# Fitting a nanobody to a DUF211 surface

An arginine projects from a strand of the target, a DUF211 domain-containing protein from Thermofilaceae, offering a charged tip for pairing and a long stem for packing. The binder that meets it is a 116-residue nanobody. All structures and binding effects described here are computed, and none has been measured.

Target sequence: MSARITRLLIDALKPRDVSVVEIARTLINLDSVARVEINVAEVDVKTETLKISLEGSHLDIREIEAALEKYATVIRSIDFVAAEK

Starting nanobody: EVKLVESGGGLVQPGGSLRLSCAASGSISSFKFTGWYRQTPGKQRDLVADIASNGLIKYGDSVKGRFTISRDNTKNTVYLQMNSLKPEDTAVYYCYGLTGDFIRYWGQGTQVTVSS

Modelled complex:
Amino acid sequence: MSARITRLLIDALKPRDVSVVEIARTLINLDSVARVEINVAEVDVKTETLKISLEGSHLDIREIEAALEKYATVIRSIDFVAAEK
Amino acid sequence: EVKLVESGGGLVQPGGSLRLSCAASGSISSFKFTGWYRQTPGKQRDLVADIASNGLIKYGDSVKGRFTISRDNTKNTVYLQMNSLKPEDTAVYYCYGLTGDFIRYWGQGTQVTVSS
């Protein structure tokens, strides 16, 4: 019986000209993701820091990374993880 | 195994400049992020600046406009140019690298002291 990741809090860096709404739409369309909340924590001239909260049943960090890479967005840290049997 | 070695710290008067270097034993182009944190006694490490693998840069609010981060992938070195130094910049500065597996490697730190 394998553990499954059900919640993640991610700190990520994105280009300023990338839409946070489009990122949220892409993330919620992943089959493993049931809820997405994105806070824009810091805004700089060329970049923005995102705090991304994800909920689901079998969250996969590599799937989430791949989705974010389409928007030139790089994960800096995983700040919270919840797992369930 | 990756080793990170900082150099360039020291004592400087307010308004002065220092350039920190961080040499990596492995390729820095493989890090998702590489850059600098700093720490004063009794506090957590604060981000000074880092560079993402795709070239995006983030500066801490207190250093914007005064510090510049850069990297040279051929020398496996990341640099921090610190200008207009203030006493509140006094700290131990740590180089770090974040791998694709989200493992952070830290250098041993270099002391920067800004005092008249």

Numbering is sequential along each chain, with no antibody scheme applied. The target's arginine, Arg76, forms a salt bridge with the binder's Asp50 and is flanked by its Phe33, Lys58 and Leu98. CDR1 and CDR2 also cover target Leu13 and Val74, while CDR3 reaches toward target Arg62 and Ile78. The starting nanobody is the current lead until a mutant improves on it.

## CDR2 and the flanks of Arg76

The binder is first modified through L56A, and its predicted affinity falls sharply. In CDR2, Leu56 rests against target Leu13, Lys14, Pro15 and Thr47, whereas alanine reaches only Leu13. The lost packing probably explains the drop, which a new salt bridge from binder Lys32 to target Glu69 does not offset.

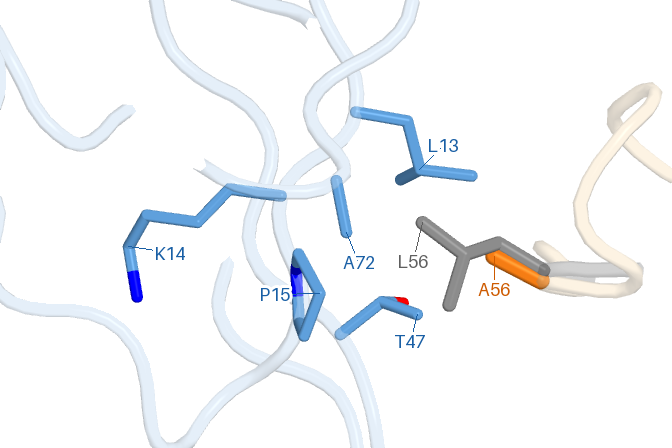
L56A beside target Leu13, Lys14, Pro15 and Thr47, with the old side chain gray, the new one orange and target residues blue. Dashes in these pictures mark polar contacts in a single prediction; the text counts only contacts that most of the models share.

Introduced together, S53T and L98F give a computed affinity that is badly compromised. Binder position 53 gives up a faint contact with target Val74, while the ring at CDR3 position 98 keeps target Arg76 and adds Ser77. Binder Lys58 gains a hydrogen bond to target Thr49 but also sits near the like charge of Arg76. These contacts do not clearly explain so large a loss.

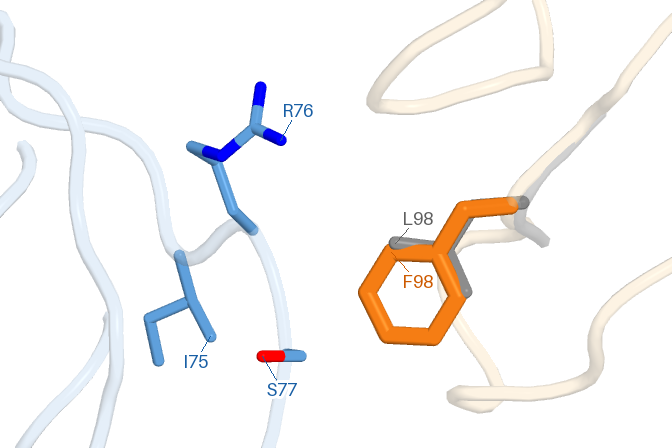
L98F with target Ile75, Arg76 and Ser77.

The modelled affinity of the A52S and L98M mutant, set against the current lead, comes out about even. Serine lies against target Val74 as alanine does, and methionine takes over leucine's contact with target Arg76. Roughly preserving size may be enough here. Neither substitution is kept.

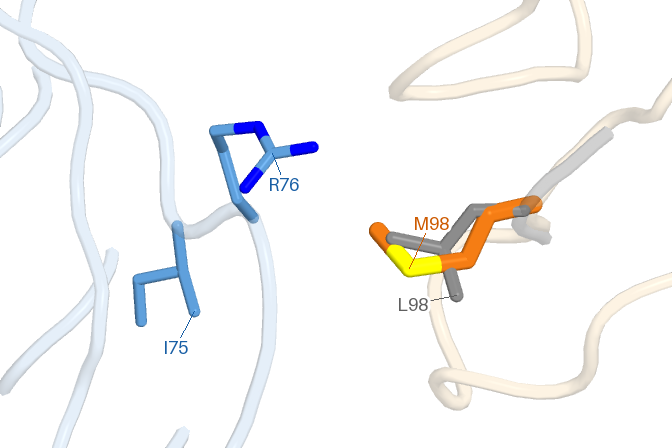
L98M with target Ile75 and Arg76.

As for L56Q with R104T, the nanobody is predicted to bind far worse. Glutamine retains target Pro15 and Thr47 and hydrogen-bonds to the Ala72 backbone, but lets go of Leu13 and Lys14. In CDR3, threonine loses Arg104's glancing contacts with target Arg76 and Ser77. A polar amide may be a poor exchange for leucine's hydrophobic packing, though either substitution could contribute.

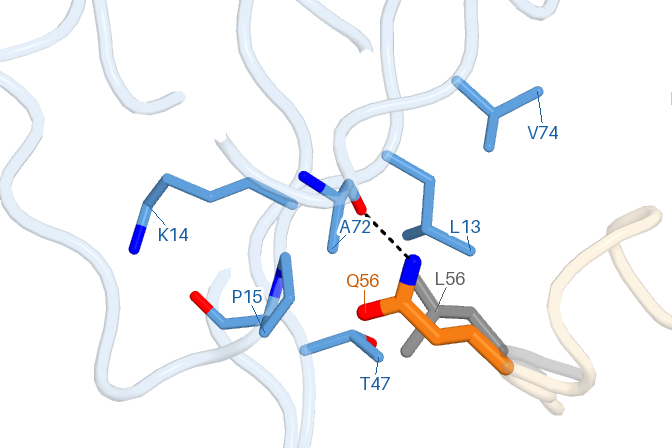
L56Q among target Leu13, Lys14, Pro15, Thr47 and Ala72.

When the binder is modified through L56V and Y96E, its expected affinity falls steeply. The mutant cannot be placed reliably on the target, so its contacts are unknown. Valine has less reach than leucine toward the target's Leu13 patch, and glutamate puts a charge where binder Tyr96 only grazes target Arg76. Their effects cannot be separated.

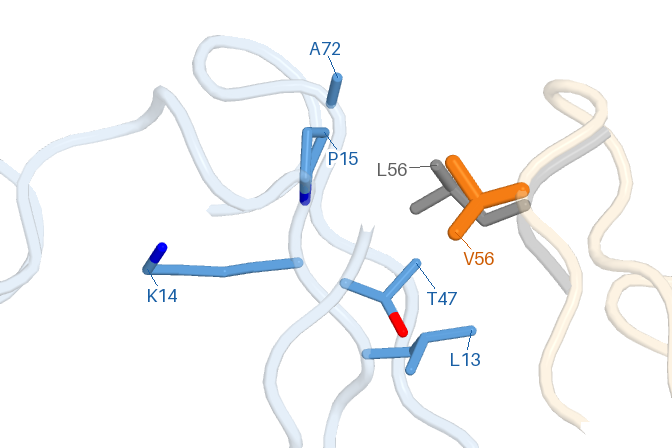
L56V with target Leu13, Lys14, Pro15 and Thr47.

Introducing L56P and D101Y leaves predicted affinity severely compromised. Again no dependable arrangement of the complex emerges. Proline removes the leucine side chain and constrains the CDR2 backbone, while tyrosine removes the charge that pairs binder Asp101 with target Arg62, so two separate parts of the interface may suffer.

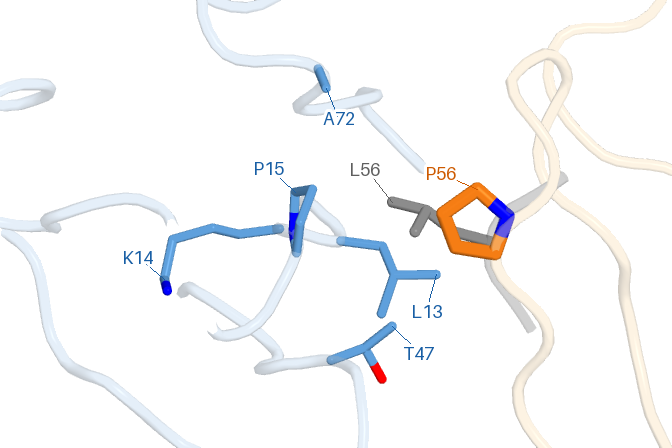
L56P with target Leu13, Lys14, Pro15 and Thr47.

Set against the current lead, the A52L and S53T mutant comes out far behind in computed affinity. Binder Ala52 sits against target Val74 and Ser53 just brushes it, but the mutant's placement is uncertain. Leucine may be too bulky where serine fits. However, both mutants containing S53T fare badly, so threonine is also a suspect.

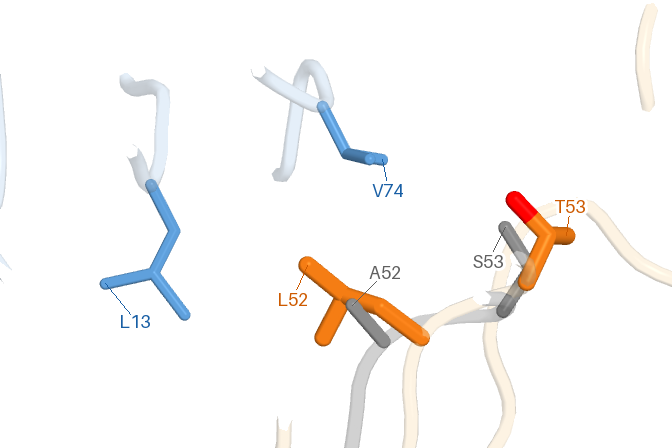
A52L and S53T near target Leu13 and Val74.

## The partners of Arg76 and Arg62

With D50E and G100P, the nanobody ends up with better predicted binding, and this mutant becomes the current lead. Binder Glu50 keeps the salt bridge to target Arg76, and Pro100 keeps the backbone hydrogen bond to target Arg62. Binder Lys32 and Lys58 gain packing against target Ile75 and Thr49, respectively, while Leu56 slips off target Thr47, a contact that comes and goes between models. Glutamate's longer reach may suit the bridge, and proline may stiffen CDR3 in a useful shape, but neither is tested alone.

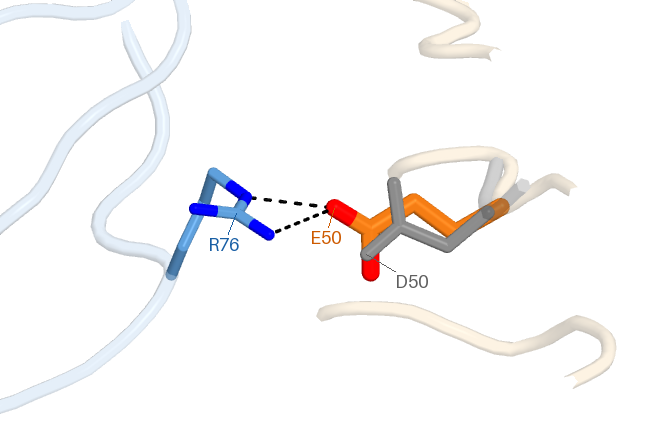
D50E beside target Arg76.

The binder is next modified through F33D and R104Y, and its modelled affinity plunges. In the current lead, Phe33 of CDR1 lies across target Leu13, Val74 and Arg76, whereas binder Arg104 only skims the target. The mutant yields no trustworthy complex. Placing a carboxylate against hydrophobic side chains is a plausible cause, although R104Y may add to the loss.

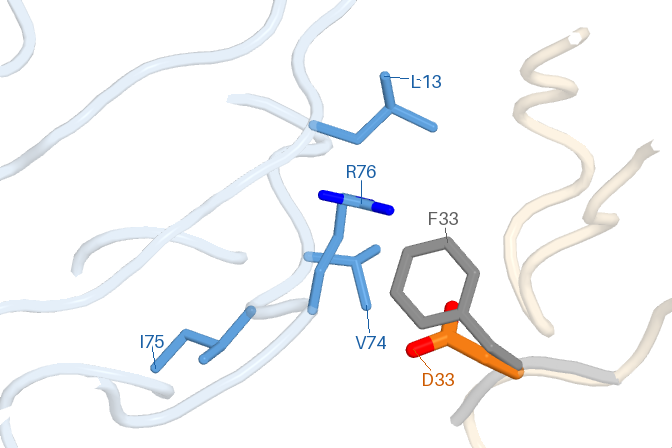
F33D laid onto the earlier design's pose, with target Leu13, Val74, Ile75 and Arg76.

## CDR3 near Glu65, and the Leu13 patch

Introduced alone, F102Y gives a predicted affinity that is improved, and it joins the current lead. Binder Phe102 packs against target Ile75 and Ile78. Tyrosine preserves both contacts and also meets Glu65 on the target's helix, packing against it and forming a hydrogen bond. The gain likely comes from adding a polar partner while keeping the ring.

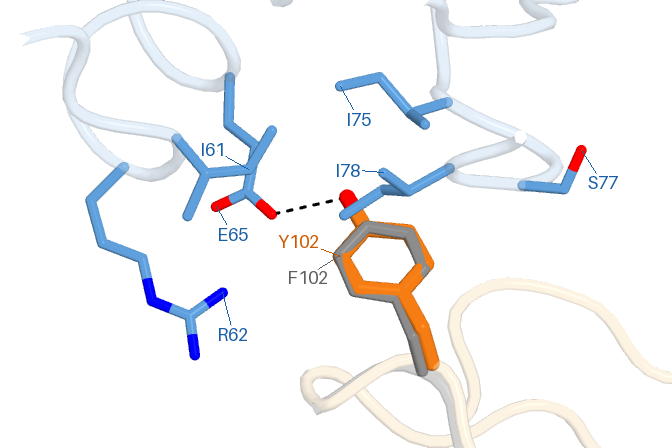
F102Y among target Ile61, Glu65, Ile75 and Ile78.

The computed affinity of the L56Y and Y102L mutant comes out far behind that of the new lead. Its position on the target is unresolved. Tyrosine may be too large for the target's Leu13 patch, and leucine at binder position 102 has no hydroxyl to offer target Glu65.

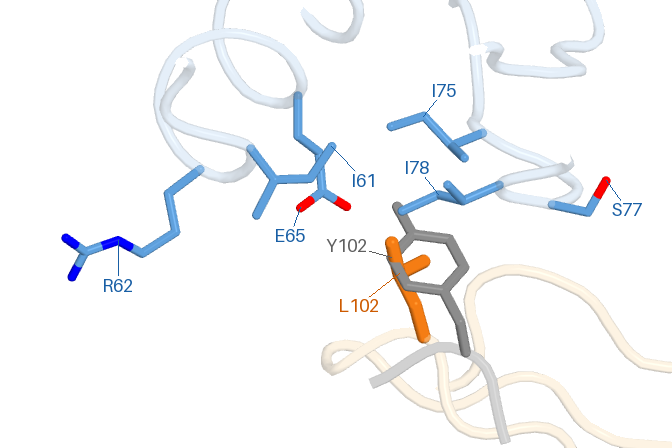
Y102L with target Glu65, Ile75 and Ile78.

As for Y102N alone, the nanobody is expected to bind far worse. Asparagine loses target Glu65 and scarcely reaches Ile75 and Ile78. Binder Pro100 and Asp101 both lose their bonds to target Arg62, and Ala52 leaves target Val74, although binder Lys32 gains contacts there and at Ile75. The ring thus appears to support the neighbouring loop as well as making its own contacts.

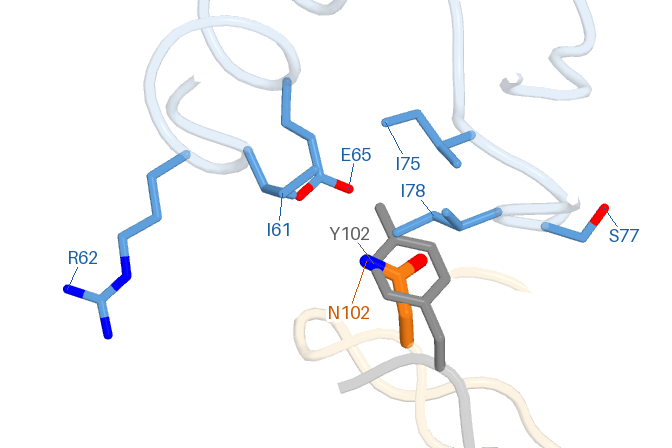
Y102N with target Arg62, Glu65, Ile75 and Ile78.

## Across the strands and along the rim

With the binder modified through R104K, predicted affinity holds about steady. Arginine makes only a marginal contact with target Arg76, and lysine makes no lasting one. A charge-preserving exchange at the rim seems to matter little, and the current lead keeps Arg104.

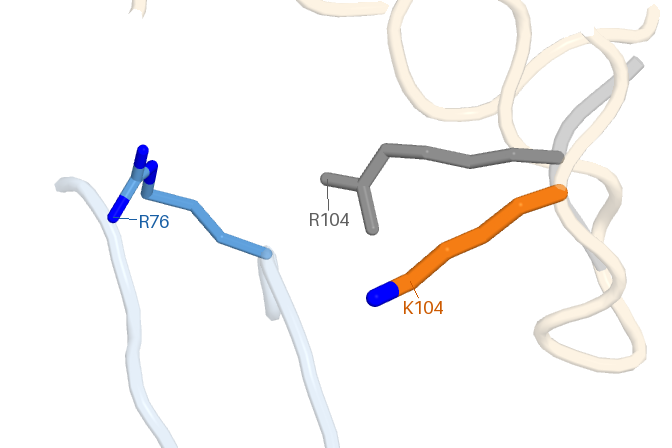
R104K near target Arg76.

Introduced as a pair, E50V and L56V give a modelled affinity that is heavily compromised. Binder Val50 cannot form the salt bridge to target Arg76, and Val56 touches only target Leu13, as alanine did. Binder Lys58 also leaves target Thr49. Both the lost charge pair and the reduced packing are likely costs.

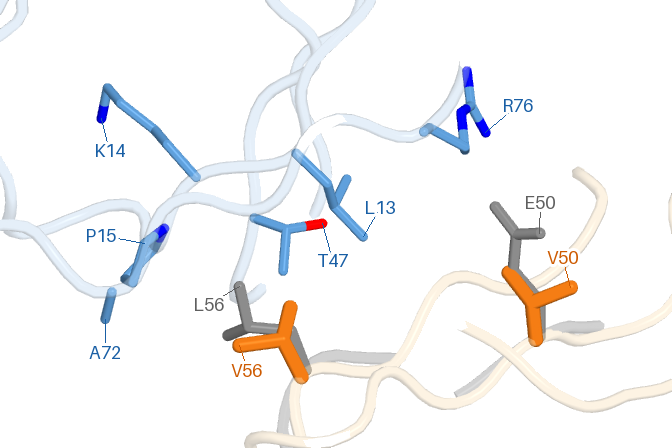
L56V and E50V with target Leu13, Lys14, Pro15, Thr47 and Arg76.

Against the current lead, the F33Y and Y102E mutant comes out far behind in predicted affinity. Binder Tyr33 keeps phenylalanine's contacts, adds target Ile75 and hydrogen-bonds to the Val74 backbone. Binder Glu102, however, holds only target Ile78, and the loop's bonds to target Arg62 disappear again. The resemblance to Y102N points toward the missing ring, perhaps worsened by repulsion from target Glu65. The effect of F33Y alone remains unknown.

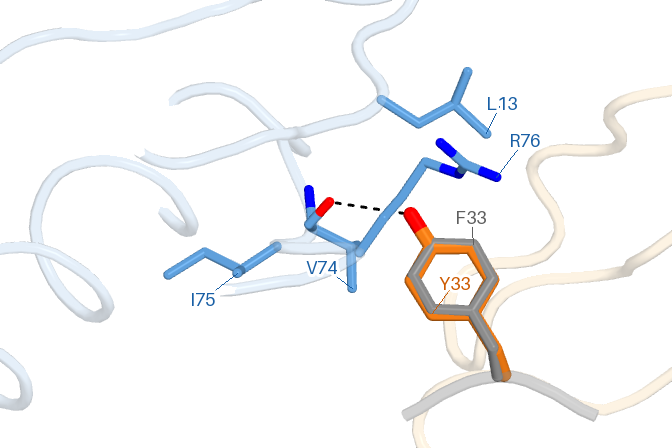
F33Y with target Leu13, Val74, Ile75 and Arg76.

As for Y96R with T99D, the nanobody is predicted to bind better, and both substitutions are kept. Neither CDR3 position makes a persistent target contact before or after, and the only gain is binder Lys32 settling against target Val74. The contacts leave the improvement largely unexplained, though an indirect effect on loop shape is possible.

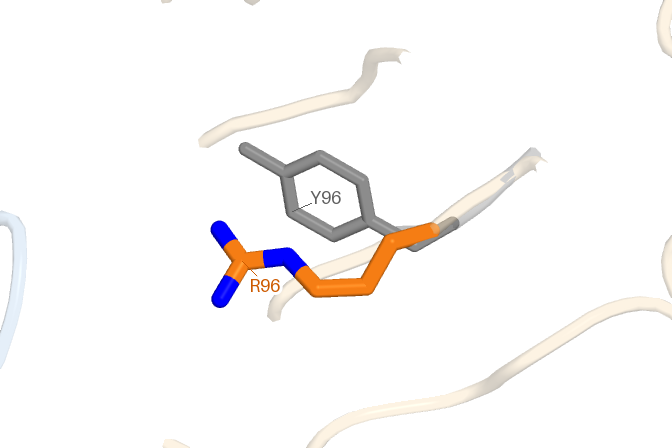
Y96R, with no target residue close enough to be drawn.

## What this surface asks of a binder

The best design carries D50E, Y96R, T99D, G100P and F102Y. Its predicted binding is far better than that of the starting nanobody, and its interface is modelled with confidence.

Final sequence: EVKLVESGGGLVQPGGSLRLSCAASGSISSFKFTGWYRQTPGKQRDLVAEIASNGLIKYGDSVKGRFTISRDNTKNTVYLQMNSLKPEDTAVYYCRGLDPDYIRYWGQGTQVTVSS

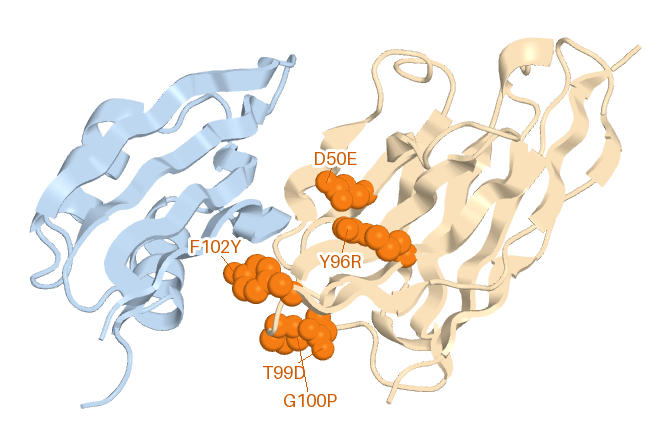
The whole final complex, with the target pale blue, the binder pale orange and side chains that differ from the start as orange spheres.

The predictions favor hydrophobic packing bordered by matched charges. Binder position 56 does best with leucine against target Leu13, Lys14 and Pro15. Position 102 prefers tyrosine, with its ring on target Ile75 and Ile78 and its hydroxyl available to Glu65. An aromatic ring at binder position 33 covers target Leu13, Val74 and Arg76, and a small residue at 52 appears to fit beside Val74.

Around these, the favored design pairs binder Glu50 with target Arg76 and binder Asp101 with target Arg62, while its Lys32, Lys58 and Lys64 meet target Glu65, Glu42 and Asp44, respectively. Glu50 with Pro100, and Arg96 with Asp99, are supported only as pairs of binder substitutions.

The predictions argue most directly against trimming binder Leu56 to alanine or exchanging the ring at 102 for a small polar side chain. With less certainty, because the substitutions come in pairs, they also disfavor a charge at 33, bulk at 52, threonine at 53 and loss of the acid at 50 or 101.